The target is Sporulation initiation phosphotransferase F from Pirellulales.

Target sequence (possibly one domain of the protein): MCDSLLIVDDDPDQLDILSRIFPRSDYHVVAVNHPRRALEAASSQQFQVALLDLSLPDMDGMELMQRLQRTQDSLQVIILSGYDYPSSNAKADGAFAVLTKPCSLALLKATVTRALERKVVVSMS

Starting nanobody, numbered sequentially along the chain: EVQLVESGGGLVQAGESLRLSCAASGSISDIFSMGWYRQPPGKQREGVAAIYRSGYTHYAESVKGRFAISKANAKNTVYLQMNSLRPEDTAVYYCKVTLSDGDYWGQGTQVTVSS

All structures and binding outcomes described here are computed predictions, not measurements.

## Variant 1: H58F

The first mutation is H58F, in CDR2, and predicted binding worsens. In the starting design, the binder's His58 rests against target Tyr83; with phenylalanine there, the model finds no reliable binding pose. Phenylalanine keeps a flat ring but cannot form hydrogen bonds, which suggests that the polarity of histidine matters beside this target loop. The starting design remains the current lead.

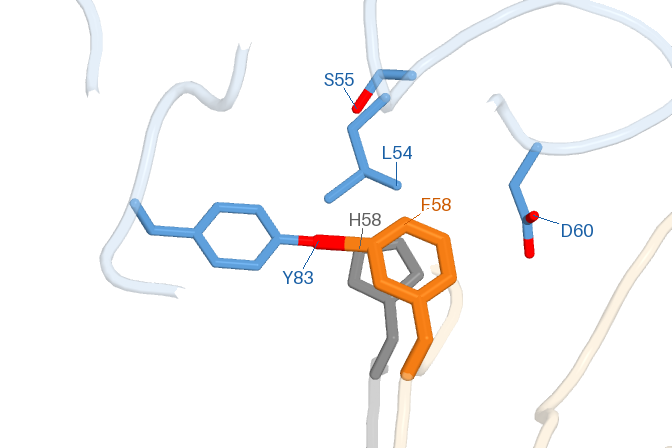
H58F near target Leu54, Ser55, Asp60 and Tyr83, with the old side chain in gray, the new one in orange and target residues in blue. In every panel, a dashed line is a polar contact in that particular model; the text goes by what most predictions agree on, which may be fewer bonds.

## Variant 2: T98V and D103S

The T98V and D103S changes, both in CDR3, seem to help predicted binding. The binder's Thr98 only grazes target Glu63, Gln66 and Arg70, whereas valine, similar in size but nonpolar, packs against Glu63. At binder position 103, a salt bridge to target Arg67 gives way to a serine hydrogen bond with Glu63. The backbone of binder Leu99 also gains a hydrogen bond to target Gln66.

Closer packing and the removal of a negative charge near Glu63 could each contribute, but their effects cannot be separated. Both mutations are carried forward.

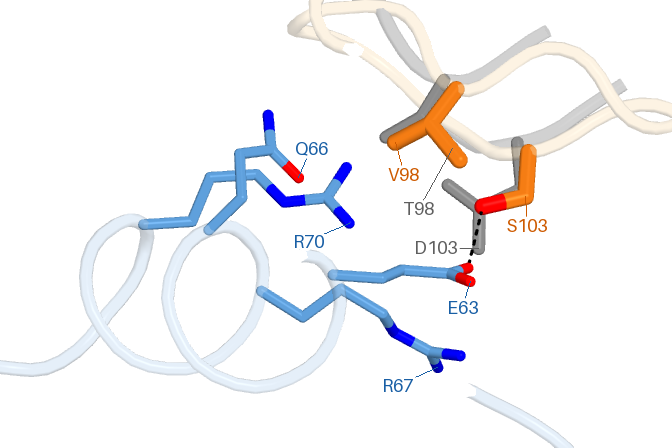
T98V and D103S with target Glu63, Gln66, Arg67 and Arg70.

## Variant 3: F32Q and S54G

For F32Q in CDR1 together with S54G in CDR2, the model expects binding to fall sharply. The binder's Phe32 lies against Met62, Met65 and Gln66 on a target helix, and glutamine retains only the Gln66 contact. Binder Ser54 hydrogen-bonds to target Asn89 and Asp93 through its side chain and backbone, while glycine merely brushes Asn89.

A new hydrogen bond from binder His58 to target Ser55 apparently cannot offset the loss of nonpolar packing and polar anchoring. Either mutation could account for much of the decline, and neither is kept.

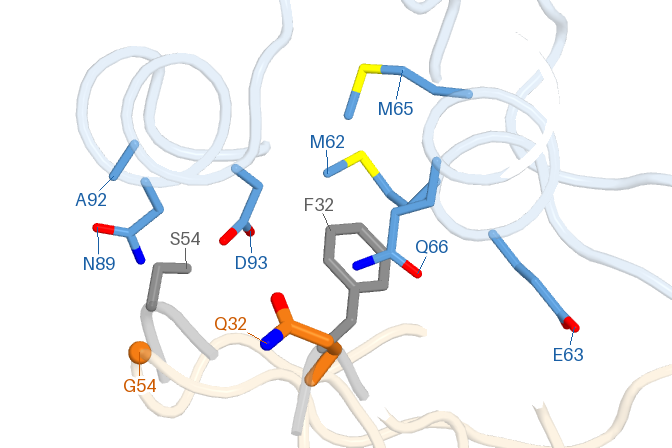
F32Q and S54G with target Met62, Glu63, Met65, Gln66, Asn89, Ala92 and Asp93.

## Variant 4: R53H

In predicted binding, the R53H variant is essentially unchanged. In the current lead, Arg53 of CDR2 makes only glancing contact with target Ala92 and Asp93, and histidine likewise just reaches Asp93. Although arginine could pair with this aspartate, it forms no salt bridge here, so there is probably little to lose. Arg53 stays.

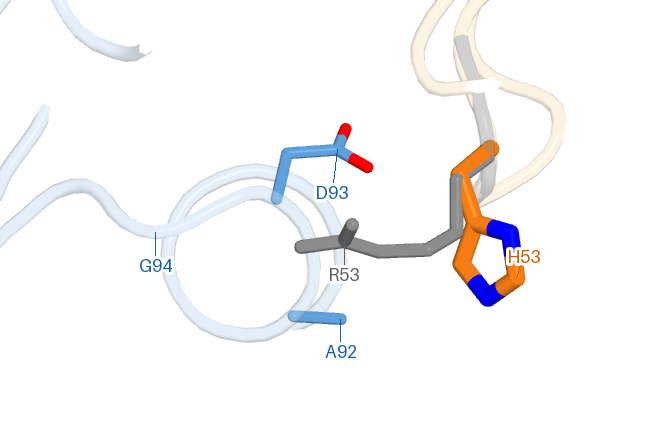
R53H with target Ala92, Asp93 and Gly94.

## Variant 5: S54D

The next mutation is S54D, in CDR2, and predicted binding worsens greatly. The binder's Ser54 fits against target Asn89 and hydrogen-bonds to it and to Asp93; the aspartate variant cannot be placed on the target with confidence. A likely explanation is that the small hydroxyl group, able to donate a hydrogen bond, is replaced by a carboxylate that cannot and that repels Asp93. The current lead keeps serine.

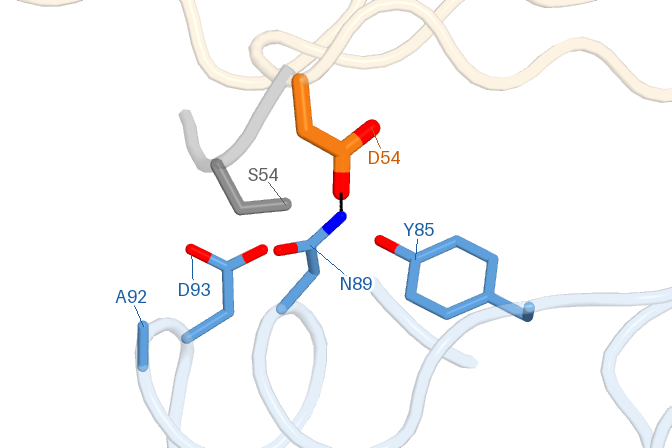
S54D with target Tyr85, Asn89, Ala92 and Asp93.

## Variant 6: T57L and S100D

Combining T57L in CDR2 with S100D in CDR3 appears to help, according to the model. Neither threonine nor leucine at binder position 57 makes a persistent target contact. Binder Ser100 only skims target Gln66 and Arg70, whereas Asp100 hydrogen-bonds to them through its backbone. Its negative charge may suit the neighborhood of Arg70, although no salt bridge appears.

Elsewhere, binder Tyr37 gains a hydrogen bond to the backbone of target Asp60, and binder Glu61 gains packing and a backbone hydrogen bond with target Tyr83. Binder Phe32 loses its contact with target Met65. These scattered changes suggest a small shift in pose that cannot be assigned to either mutation. The pair enters the current lead.

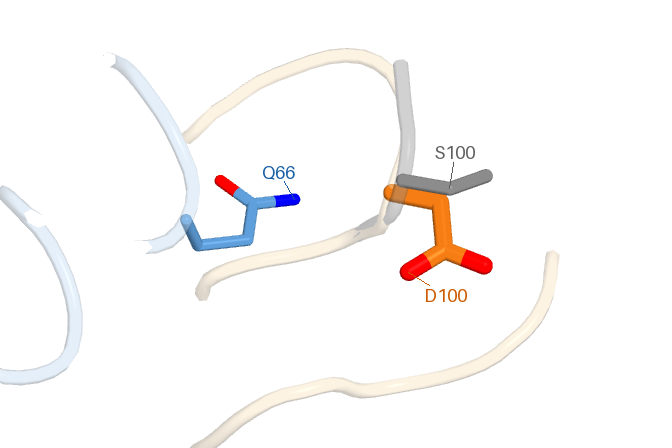
S100D with target Gln66.

## Variant 7: Y56G

For Y56G, in CDR2, the model expects binding to rise substantially. The binder's Tyr56 packs against target Tyr85, Pro86 and Asn89 and hydrogen-bonds to the backbone of Asp84. Glycine gives up nearly all of this, retaining only faint contact with Tyr85 and Asn89.

Its neighbors in the binder, however, gain hydrogen bonds: Ser54 to the backbone of target Asn89, the Leu57 backbone to target Tyr83, and His58 to target Ser55. Meanwhile, binder Glu61 leaves Tyr83, and binder Ser103 loses its bond to target Glu63. Removing the bulky ring, or adding backbone flexibility, plausibly lets CDR2 settle more closely on the target. A side chain with extensive contacts can thus still hinder the loop around it. Y56G is carried forward.

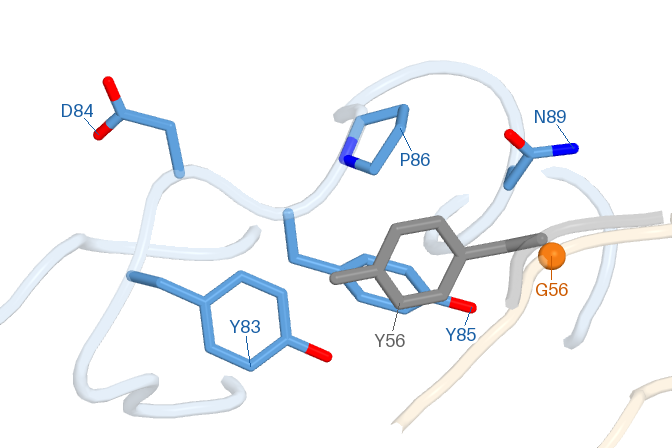
Y56G with target Tyr83, Asp84, Tyr85, Pro86 and Asn89.

## Variant 8: G56R and S103R

In the binding prediction, the variant with G56R in CDR2 and S103R in CDR3 is severely impaired. Binder Gly56 and Ser103 have only marginal contacts, the former with target Tyr85 and Asn89 and the latter with Glu63. With arginine at both positions, no dependable pose emerges. Restoring bulk at 56 may undo the closer fit of CDR2, while Arg103 could be repelled by target Arg67 despite the nearby Glu63. The two effects are not resolved, and both mutations are dropped.

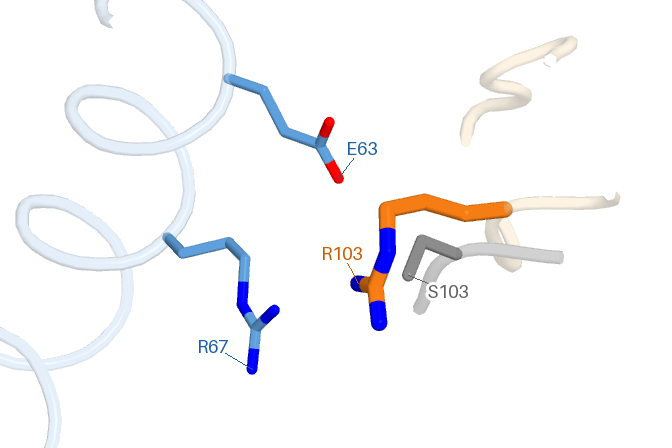
S103R with target Glu63 and Arg67.

## Variant 9: S54K and V98Y

Here the mutations are S54K in CDR2 and V98Y in CDR3, and predicted binding worsens markedly. The current lead uses Ser54 to bond with target Asn89 and Asp93, and Val98 to pack against target Glu63. The variant has no convincing pose. Lysine complements Asp93 in charge but may be too long to reproduce the close serine geometry, and tyrosine may crowd the helix bearing Glu63. Either could be responsible, and neither is retained.

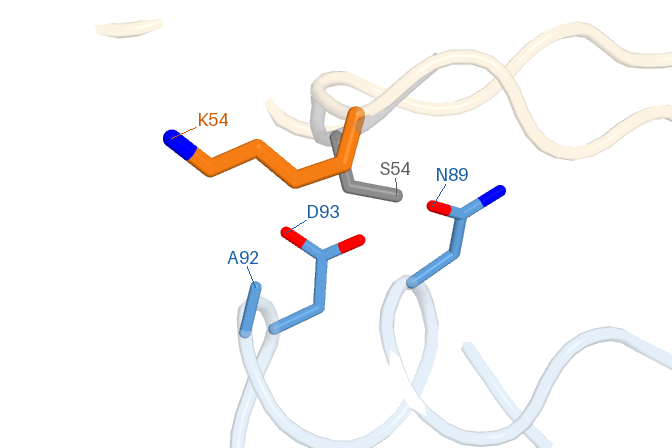
S54K with target Asn89, Ala92 and Asp93.

## Variant 10: V98L

The V98L change in CDR3 seems to hurt predicted binding badly. Leucine keeps the packing of valine against target Glu63 and extends it to Gln66. However, the backbone of binder Leu99 loses its hydrogen bond to Gln66, and the binder's framework Arg45 loses a salt bridge with target Asp58. The longer side chain probably pushes the binder slightly off the helix, a size limit that would also fit the tyrosine variant. Val98 stays.

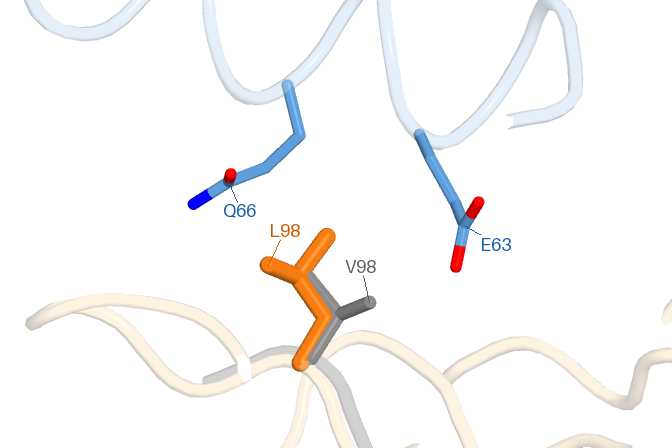
V98L with target Glu63 and Gln66.

## Variant 11: Y52N and G55A

For Y52N with G55A, both in CDR2, the model expects binding to fall steeply. The binder's Tyr52 hydrogen-bonds to target Asp60 and packs against Asp60, Met62 and Tyr85, while binder Gly55 hardly reaches target Asn89. The variant yields no trustworthy pose. Asparagine lacks the reach and broad surface of tyrosine, making Y52N the likelier cause, though the pairing leaves this unproven. The current lead stands.

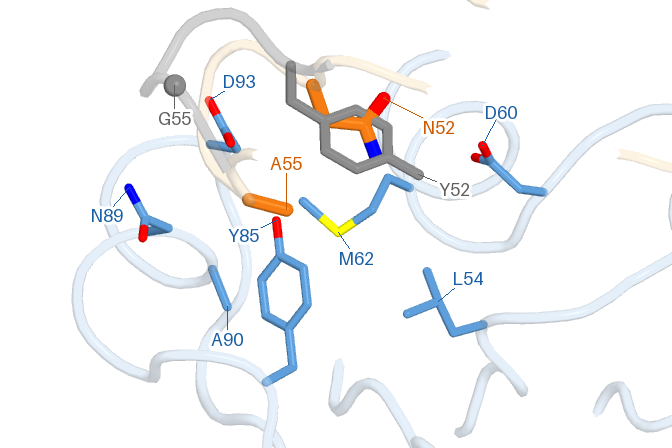
Y52N and G55A, laid onto the earlier design's pose, with target Leu54, Asp60, Met62, Tyr85, Asn89, Ala90 and Asp93.

## Variant 12: G55D

As modelled, binding of the G55D variant is about the same. Aspartate at this CDR2 position, like glycine, has only slight contact with target Asn89. Tolerance of a larger, charged residue suggests that there is free space here, and adds to the suspicion that Y52N drives the preceding result. With no clear gain, Gly55 is kept.

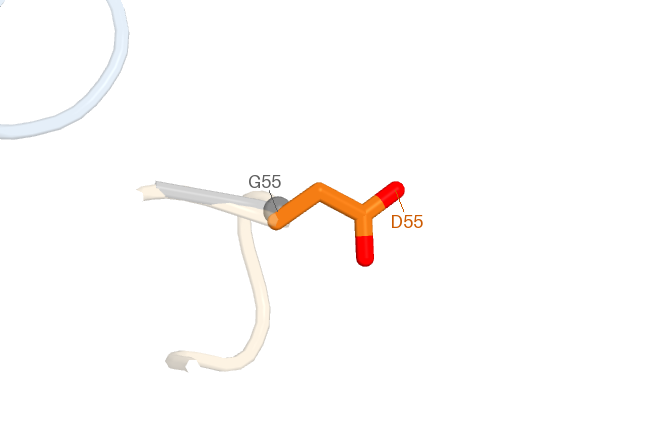
G55D, with no target residue close enough to be drawn.

## Variant 13: Y59S

The mutation examined next is Y59S, in CDR2, and predicted binding holds. Tyrosine and serine at binder position 59 both lie at the fringe of the interface, scarcely meeting target Tyr83. The aromatic ring therefore appears to contribute little to recognition. The current lead retains Tyr59.

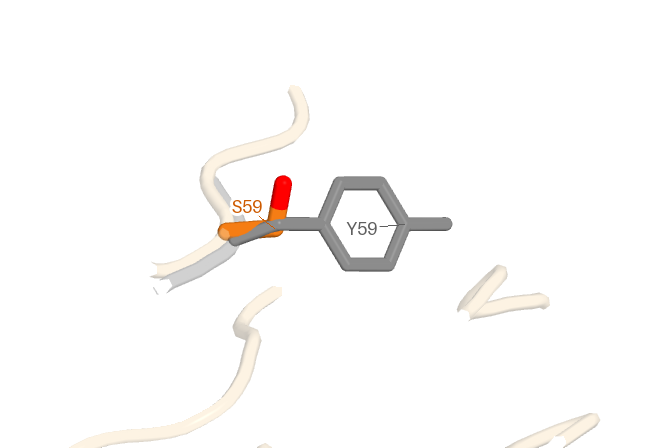
Y59S, with no target residue near enough to be shown.

## Variant 14: F32L

The F32L change in CDR1 appears to hurt computed binding. In the current lead, Phe32 spans target Met62, Gln66 and Asp93, whereas leucine packs only against Gln66. Binder Tyr37 and Leu99 also lose their hydrogen bonds to target Asp60 and Gln66, respectively, and binder Arg45 loses its salt bridge with target Asp58. Leucine thus shrinks the contact just as glutamine does, suggesting that the broad ring matters beyond hydrophobicity alone. Phe32 stays.

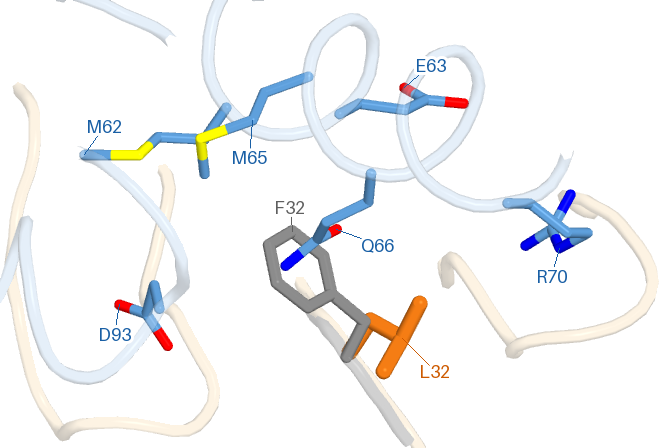
F32L with target Met62, Glu63, Met65, Gln66, Arg70 and Asp93.

## Variant 15: G102A

For G102A, in CDR3, the model expects binding to hold. Glycine and alanine both make only light contact with target Arg70, so the added methyl group seems neither to fill a pocket nor to clash. The mutation is not adopted.

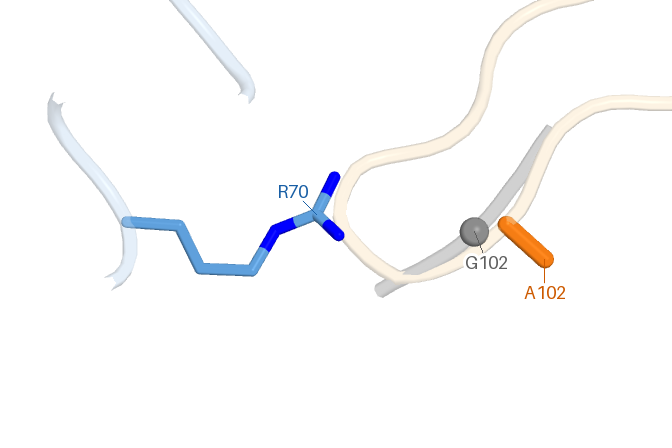
G102A with target Arg70.

## Variant 16: K96N and S103Y

In predicted binding, the variant with K96N and S103Y, both in CDR3, is impaired. The binder's Lys96 packs against target Glu63, forms a salt bridge with it and hydrogen-bonds to the backbone of target Asp58. The shorter, neutral asparagine only grazes Glu63. Tyrosine at binder position 103 adds packing against target Arg67, which serine lacks. The lost charge pairing probably outweighs this gain, although neither mutation is tested alone. Both are discarded.

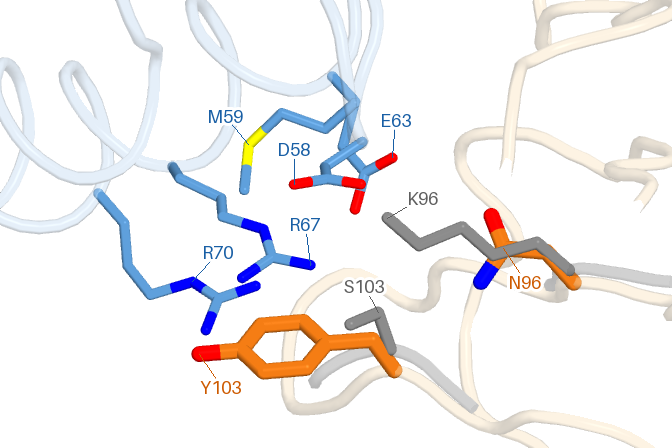
K96N and S103Y with target Asp58, Met59, Glu63, Arg67 and Arg70.

## Final design and target preferences

The best design overall is variant 7, which carries Y56G, T57L, T98V, S100D and D103S. It is predicted to bind far better than the starting design, and its interface is modelled with confidence.

Final sequence: EVQLVESGGGLVQAGESLRLSCAASGSISDIFSMGWYRQPPGKQREGVAAIYRSGGLHYAESVKGRFAISKANAKNTVYLQMNSLRPEDTAVYYCKVVLDDGSYWGQGTQVTVSS

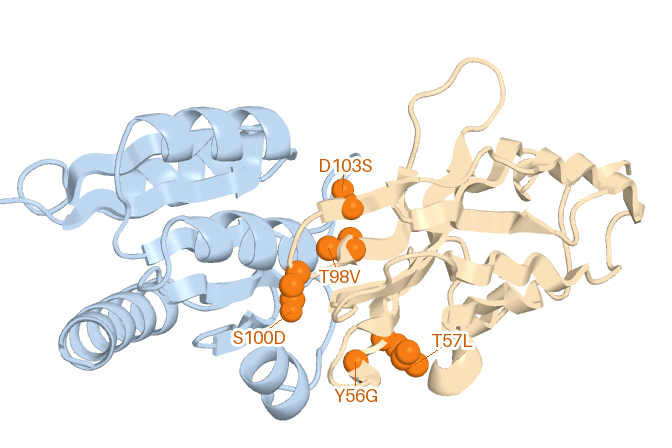
The final complex, with the target in pale blue, the binder in pale orange and side chains that differ from the start as orange spheres.

The predictions favor aromatic residues around target Met62: binder Phe32, which also reaches Gln66 and Asp93, and probably Tyr52, whose hydroxyl suits Asp60. Target Asn89 and Asp93 are best met by a small hydrogen-bond donor, serine at binder position 54. Glycine is favored at 56, apparently allowing the binder's Leu57 backbone and polar His58 ring to engage target Tyr83, with His58 also bonding to target Ser55.

Around target Glu63, the favored combination is a long, positive lysine at binder position 96, a compact valine at 98 and a small, neutral serine at 103. The backbone of binder Leu99 and Asp100 secures target Gln66, with Asp100 also reaching Arg70. Binder framework residues Tyr37 and Arg45 hold the target loop containing Asp58 and Asp60.

The predictions argue against charge at binder position 54, bulk at 56, anything larger than valine at 98, phenylalanine at 58 and smaller side chains at 32. Shortening residue 52 or 96 also looks unfavorable, though that evidence comes from paired mutations. Positions 53, 55, 59 and 102 each tolerate a substitution with no clear predicted gain.